How does a binder grip a site that offers mostly nonpolar side chains and bare backbone? This site, on an archaeal YtxH domain-containing protein, is largely helical, with methionines and isoleucines set among small glycines and alanines. The binder is a nanobody, numbered sequentially rather than by an antibody scheme. However plausible they look, all structures and binding effects here are computed, not measured.

Target sequence: MSEDPFEEIIIQVINGAVSTIPAYLEDINENKDTLKVENPREFVYGIVMGMALGMGGAILSAQKEAPTPEDQMKIRDIVYKHIPEIRERIFN

Starting nanobody: EVQLVESGGGLVQPGRSLTLSCAASGFSVDDYLTGWYRQAPGKQRELVAAIIAFATLYADSVKGRFTISRDNAKNSIYLQMNSLRPEDTALYYCAAINYFTVKKYWGQGTQVTVSS

In silico complex, binder last:
């Protein structure tokens, strides 16, 4: 039985977002006075979460003209299921 | 102003190839989900392929035959269509979806006709 194709796409987005973390950390360091980030790794965690949820919503809208609240909850559930992995890759 | 302009459609024989192009303006193709839809007469518009930051997706009917790509320098997306079949005949639309608002933007379409 193949995996849920929608979840597989969201996982690809998560992995891609995580791969950009070094660039974000460098940008935070170079722009300290403007960005005023107190905790850089929590900040990039927020960026990854925002990218995953936002891109998930766009993918859903691309595939379905009238997404339901249940569809939107599915995106959240998939992304939240991967929080431990995301945090491990950012903090460890 | 968001604009999408498709080109590259035409009449081709079954088994041949065609490349569609879509030039975008008013936004960066990096910042949107971009892709191709198609609509055959009497049918609903369907997603063919999309590219979003770190992933691509394809309709099952085109997997292995069609490839979507992006050229950030030209702010354009492309659809390489190989092994074309009569059932691929449709009006092909370039589309973009904003990550935050999920608002959809459409081009005017380019006709692809696959016929002997």
């Amino acid at each position: 039985m193949s995996e849920d194709p929608f979840e597989e796409i969201i996982i690809q987005v998560i992995n891609g977002a995580v791969s950009t973390i070094p660039a974000y950390l460098e940008d935070i360091n170079e722009n300290k006075d403007t960005l005023k980030v107190e905790n850089p790794r929590e900040f990039v965690y927020g960026i990854v979460m925002g990218m995953a949820l936002g891109m998930g919503g766009a993918i859903l809208s691309a595939q379905k003209e009238a997404p339901t609240p249940e569809d939107q909850m599915k995106i959240r559930d998939i992304v939240y299921k991967h929080i431990p992995e995301i945090r491990e890759r950012i903090f460890n | 102003e968001v604009q999408l302009v498709e080109s590259g459609g035409g009449l081709v024989q079954p088994g041949r190839s065609l490349t569609l192009s879509c030039a975008a303006s008013g936004f960066s193709v990096d910042d949107y989900l971009t892709g191709w839809y198609r609509q055959a007469p009497g049918k609903q518009r369907e997603l063919v392929a999309a590219i979003i930051a770190f992933a691509t997706l394809y309709a099952d009917s085109v997997k292995g035959r069609f490839t979507i790509s992006r050229d950030n320098a030209k702010n354009s997306i492309y659809l390489q269509m190989n092994s074309l079949r009569p059932e691929d005949t449709a009006l092909y639309y370039c589309a973009a979806i904003n990550y935050f608002t999920v608002k959809k933007y459409w081009g005017q379409g380019t006709q692809v006709t696959v016929s002997s």

Every mutation is in the nanobody, and each mutant is compared with its parent, the best design so far.

## Mutant 1

Does L33V+I52L+I97Y undermine what the parent already does well? Yes, predicted binding falls sharply. In the parent, L33 of CDR1 rests on target A58, I59 and A62, I52 of CDR2 on target M55 and I59, and I97 of CDR3 on target A58, S61 and A62. The mutant cannot be placed reliably. Reshaping three side chains along one helix may spoil the fit, though none can be blamed alone.

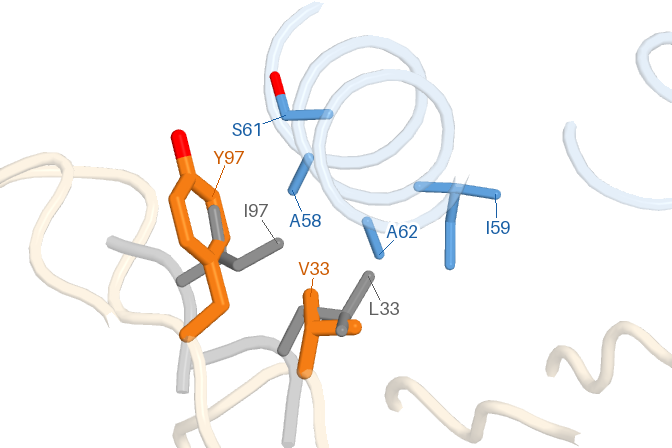
I97Y and L33V beside target A58, I59, S61 and A62, with old side chains in gray, new ones in orange and target residues in blue. Each close-up shows one of several predicted models, with close polar atoms joined by dashes; the description keeps to bonds found in a majority of the models.

## Mutant 2

Does I52V+T56I+K104F cost us anything? Yes, much of the predicted binding is lost, and the binding mode becomes uncertain. Valine shortens the side chain facing target M55 and I59, while T56 only grazes target Q12 to begin with. In CDR3, K104 donates a hydrogen bond to the backbone of target S61. Phenylalanine cannot, which may explain part of the loss.

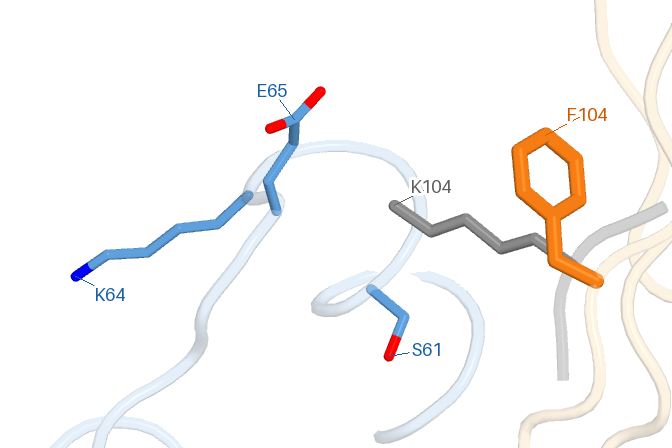
K104F near target S61, K64 and E65, with the mutant overlaid on the parent's pose.

## Mutant 3

Is Y99L+V102S+K104L expected to enhance or reduce affinity? It is expected to reduce it. In the parent's CDR3, Y99 leans on target M55, and V102 brushes target G57, A58 and S61. No dependable complex emerges, but losing both the aromatic ring and the lysine's hydrogen bond is a plausible cause.

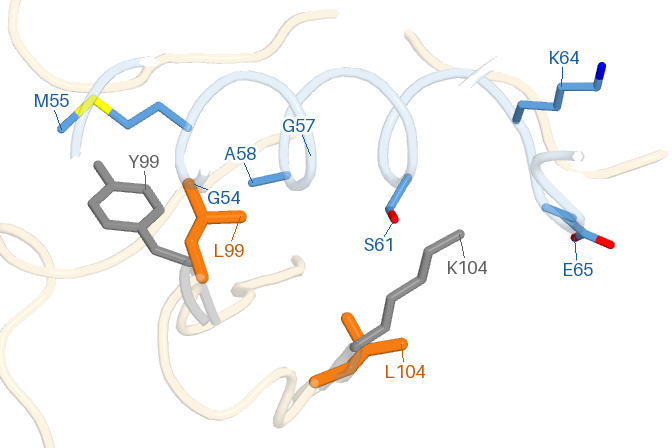
K104L and Y99L overlaid on the parent's pose, near target M55, A58 and S61.

## Mutant 4

Does binding rise after F54W? No, it is predicted to stay about flat, so the parent is kept. Either ring at this CDR2 position covers target V13, G16, A17, T20, M51 and M55, spanning two helices. The patch seems to have room for tryptophan, though it reaches no new partner. Elsewhere, binder L57 loses touch with target I59.

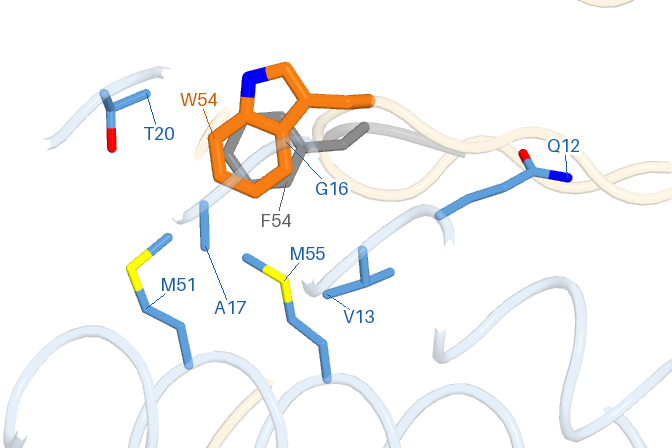
F54W against target V13, G16, A17, T20, M51 and M55.

## Mutant 5

Is L33A+I52S+Y99R bad news for binding? Yes, modelled binding weakens, and the nanobody has no clear placement. Alanine and serine remove much of the hydrocarbon that meets target I59 and its neighbours, while arginine brings a charge to the position facing target M55. Any of these could erode a nonpolar contact.

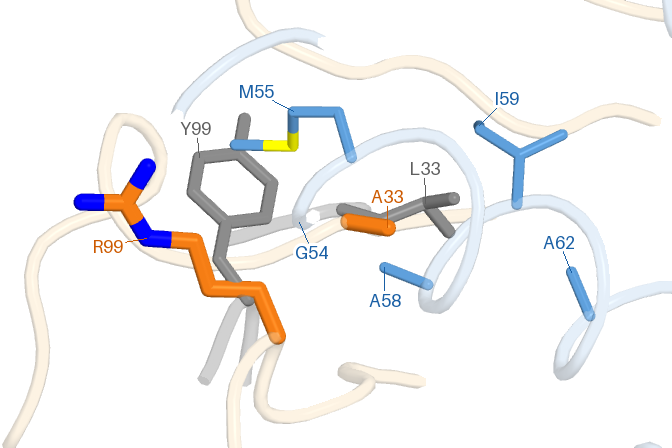
L33A and Y99R beside target M55, A58, I59 and A62.

## Mutant 6

Does A53P undermine the parent's hold? No, it is predicted to build on it, and this mutant becomes the parent. Proline sits against target M55 just as alanine does, so that contact does not explain the gain. Its ring restricts the backbone and may steady CDR2 in a useful shape.

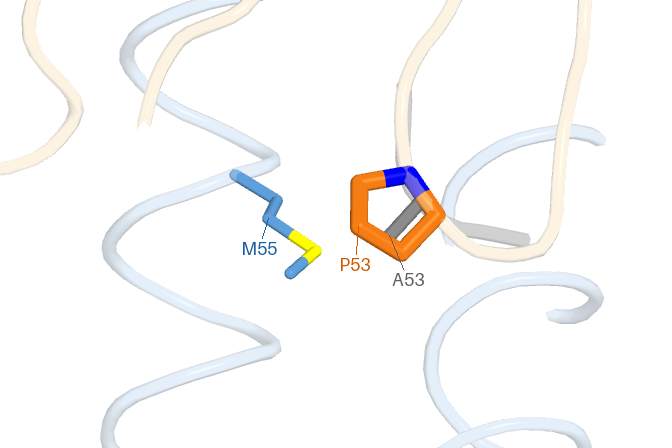
A53P next to target M55.

## Mutant 7

Does L33F cost any binding? Yes, the computed loss is large. Phenylalanine meets the same target residues as leucine, A58, I59 and A62, but binder I52 comes away from target M55. The ring is probably too bulky here and disturbs the neighbouring fit.

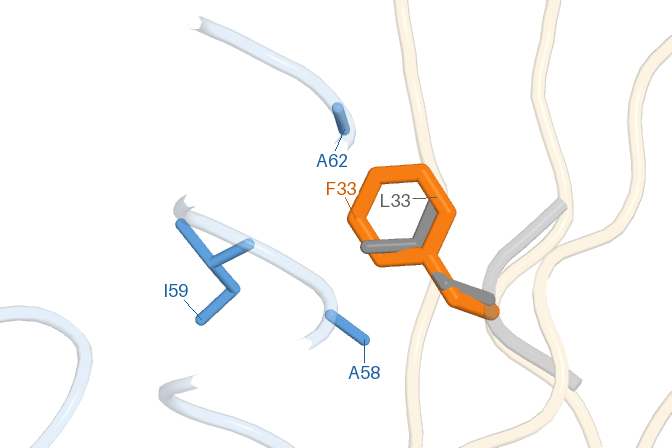
L33F facing target A58, I59 and A62.

## Mutant 8

Should we expect F54G to enhance affinity or reduce it? The prediction is a reduction. Where phenylalanine spreads across both target helices, glycine only skims target Q12. Leaving that nonpolar patch uncovered is the likely cost, and glycine may also loosen the loop.

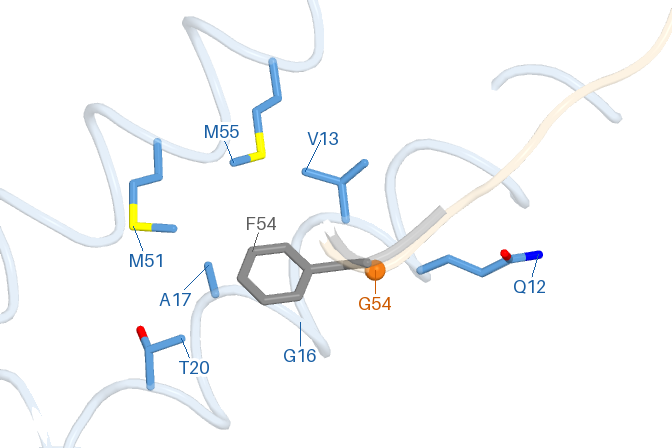
F54G with target Q12, V13, G16, A17, T20, M51 and M55.

## Mutant 9

Does binding rise with L57D+I97W+Y99I? No, it falls steeply in the prediction, leaving no trustworthy complex. In this parent, L57 of CDR2 touches target I9 and Q63, and Y99 lies over target G54, M55 and A58. A charge near target I9, a bulky tryptophan facing target A58 and A62, and the lost tyrosine ring could each contribute.

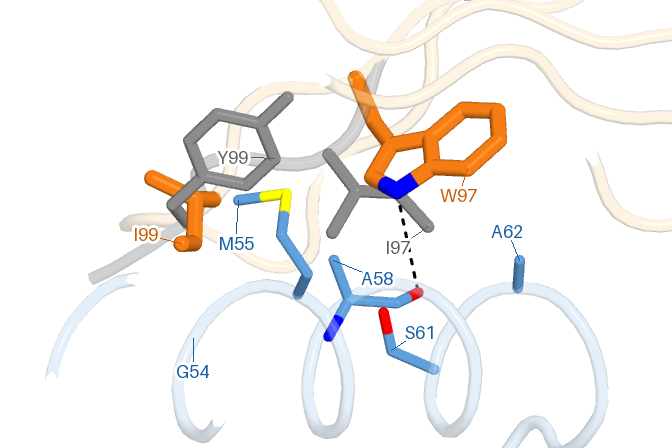
Y99I and I97W near target G54, M55, A58, S61 and A62.

## Mutant 10

May I ask whether F54N is bad news? It is, as predicted binding drops. Of the phenylalanine's partners, asparagine keeps only target G16. Like glycine, this small polar residue seems unable to stand in for a broad hydrophobic face.

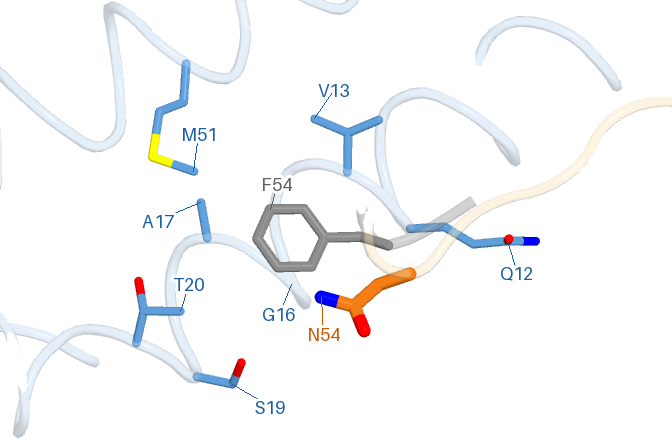
F54N beside target V13, G16, A17, T20 and M51.

## Mutant 11

Does I97D+V102I undermine the parent's grip? Yes, severely, according to the prediction, and the mutant's placement is unresolved. V102I adds just one carbon near target S61. I97D is the stronger suspect, since burying a carboxylate against target A58 and A62 would be costly, but neither mutation is tested alone.

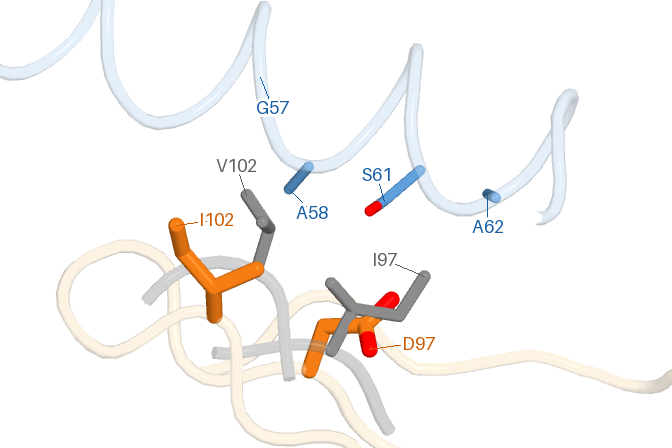
I97D and V102I near target G57, A58, S61 and A62.

## Mutant 12

Is there a cost to I52V+F54I+Y99W? Yes, a heavy one in predicted binding. All three parent side chains touch target M55, and all three replacements remain hydrophobic. With no convincing complex the cause is open, but the result suggests that shape matters around this methionine as well as nonpolar character.

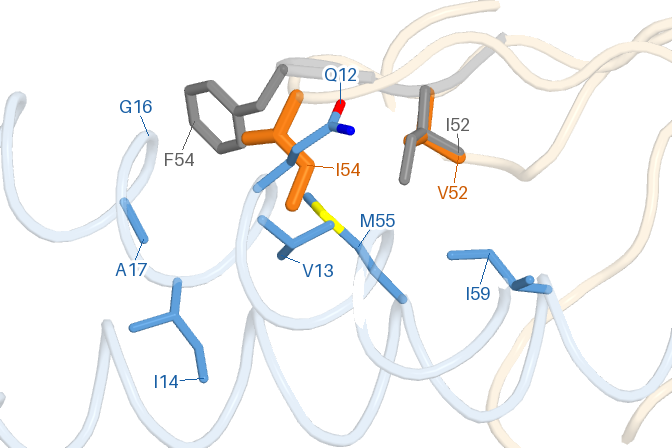
F54I and I52V superimposed on the parent's pose, near target V13, G16, A17, M55 and I59.

## Mutant 13

Is F54Y+I97D+V102I expected to enhance or reduce affinity? It is expected to reduce it greatly, and no reliable arrangement appears. Tyrosine adds a hydroxyl to the ring that spans the two helices. Because I97D+V102I already fares very poorly without it, this says little about tyrosine itself.

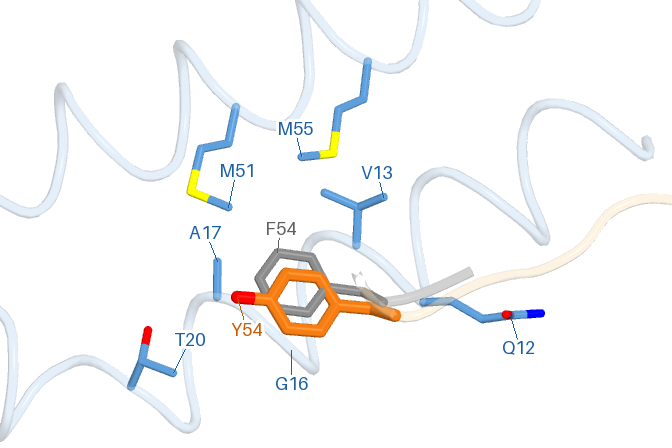
F54Y beside target V13, G16, A17, T20, M51 and M55.

## Mutant 14

Does binding rise after F54W+V102H? Yes, it is predicted to rise, and both mutations join A53P in the parent. W54 keeps the phenylalanine's partners. Whereas V102 touches target S61, H102 lies against target G57 and A58 and hydrogen-bonds to the backbone of target G54 and A58. These small residues leave the backbone accessible, which may suit histidine. That points to V102H, although F54W alone is neutral on an earlier parent and could contribute on this one.

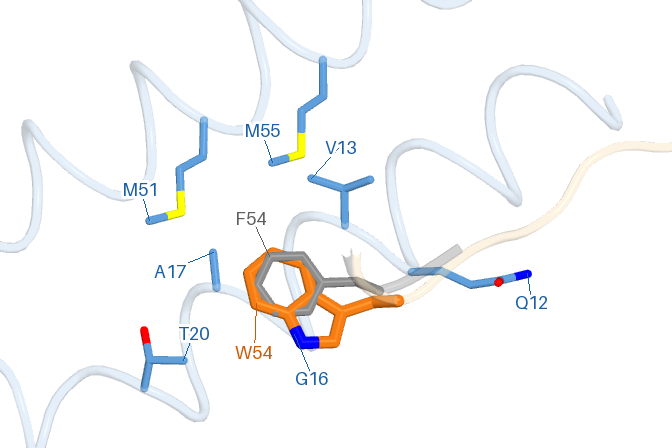
F54W among target V13, G16, A17, T20, M51 and M55.

## Mutant 15

Is Y99F+F100A+T101N bad news for the nanobody? No, it is good news for predicted binding, and all three mutations carry forward. F99 meets target M55 and A58 as the tyrosine does, so the hydroxyl appears dispensable. Binder positions 100 and 101 make no lasting target contact before or after. The contacts leave the gain unexplained, though a change in CDR3's preferred shape is possible.

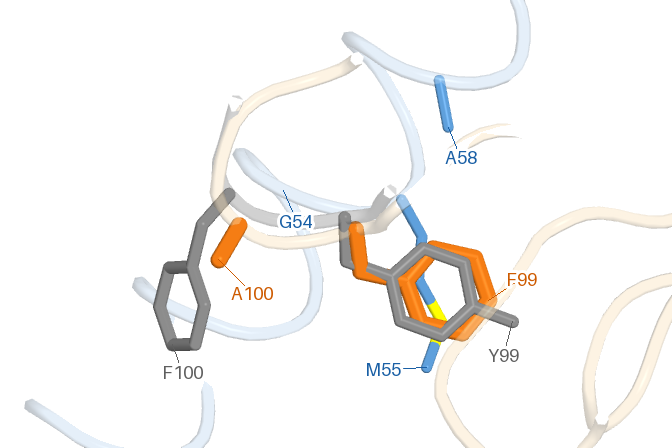
Y99F and F100A shown with target G54, M55 and A58.

## Mutant 16

Does W54L+A55K+F99V undermine what the parent does well? Yes, modelled binding is far weaker. L54 retains only target T20, and V99 no longer holds target M55 or A58. K55 keeps the alanine's contact with target Q12 and adds target N15 and G16. The whole nanobody shifts: its L33 trades target A58 and A62 for M55, and its framework Y37 moves its hydrogen bond from the backbone of target A62 to that of I59. Losing both aromatic rings may be what lets it slide.

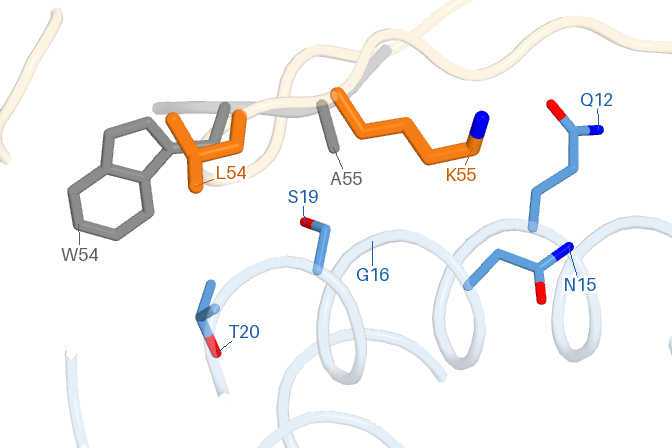
W54L and A55K near target Q12, N15, G16 and T20, with the parent overlaid on the new pose.

## Mutant 17

Does I52A+F99Y+H102Y cost us anything? Yes, predicted binding drops a long way. A52 falls short of target M55 and I59, while Y99 adds a contact with target G54. Y102 still lies on target G57 and A58, but bonds to the backbone of target L53 instead of G54 and A58. Binder L33 also loses target A62, and binder A55 loses target Q12. A gap at position 52 and the altered hydrogen bonding are both plausible causes.

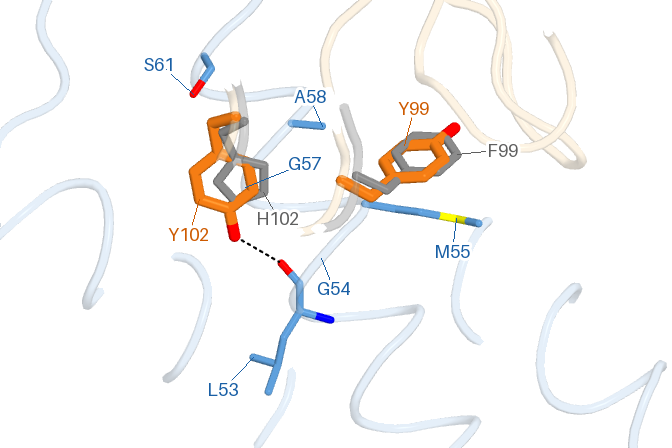
H102Y and F99Y beside target L53, G54, M55, G57 and A58.

## What does this target want from a binder?

The best design is mutant 15, which carries A53P+F54W+Y99F+F100A+T101N+V102H and is predicted to bind far better than the start, with a confidently modelled interface.

Final nanobody: EVQLVESGGGLVQPGRSLTLSCAASGFSVDDYLTGWYRQAPGKQRELVAAIIPWATLYADSVKGRFTISRDNAKNSIYLQMNSLRPEDTALYYCAAINFANHKKYWGQGTQVTVSS

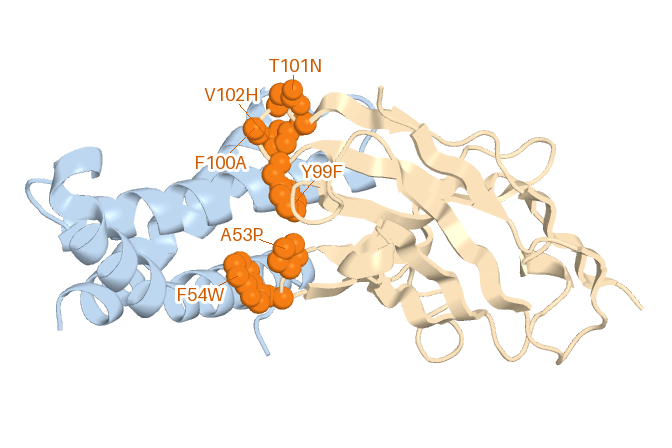
The final complex, with the target in pale blue, the nanobody in pale orange and side chains that differ from the start as orange spheres.

The predictions favor a large aromatic residue, phenylalanine or tryptophan, at binder position 54 to span the two helices. Around target M55 they favor binder I52, P53 and an aromatic ring at 99. Medium aliphatic side chains at binder 33 and 97 cover target A58 and A62, with binder L47 and L57 extending the nonpolar surface.

The favored hydrogen bonds go to the target's backbone, from binder Y37 to A62, H102 to G54 and A58, and K104 to S61.

The predictions argue against glycine or a small polar residue at binder 54, and against a bulky ring at 33. Less directly, because the evidence comes from combined mutations, they discourage shrinking 52, putting charge at 57, 97 or 99, enlarging 97, and making 104 nonpolar. Overall they favor a closely fitted hydrophobic surface, with polar groups placed where the target's backbone is within reach.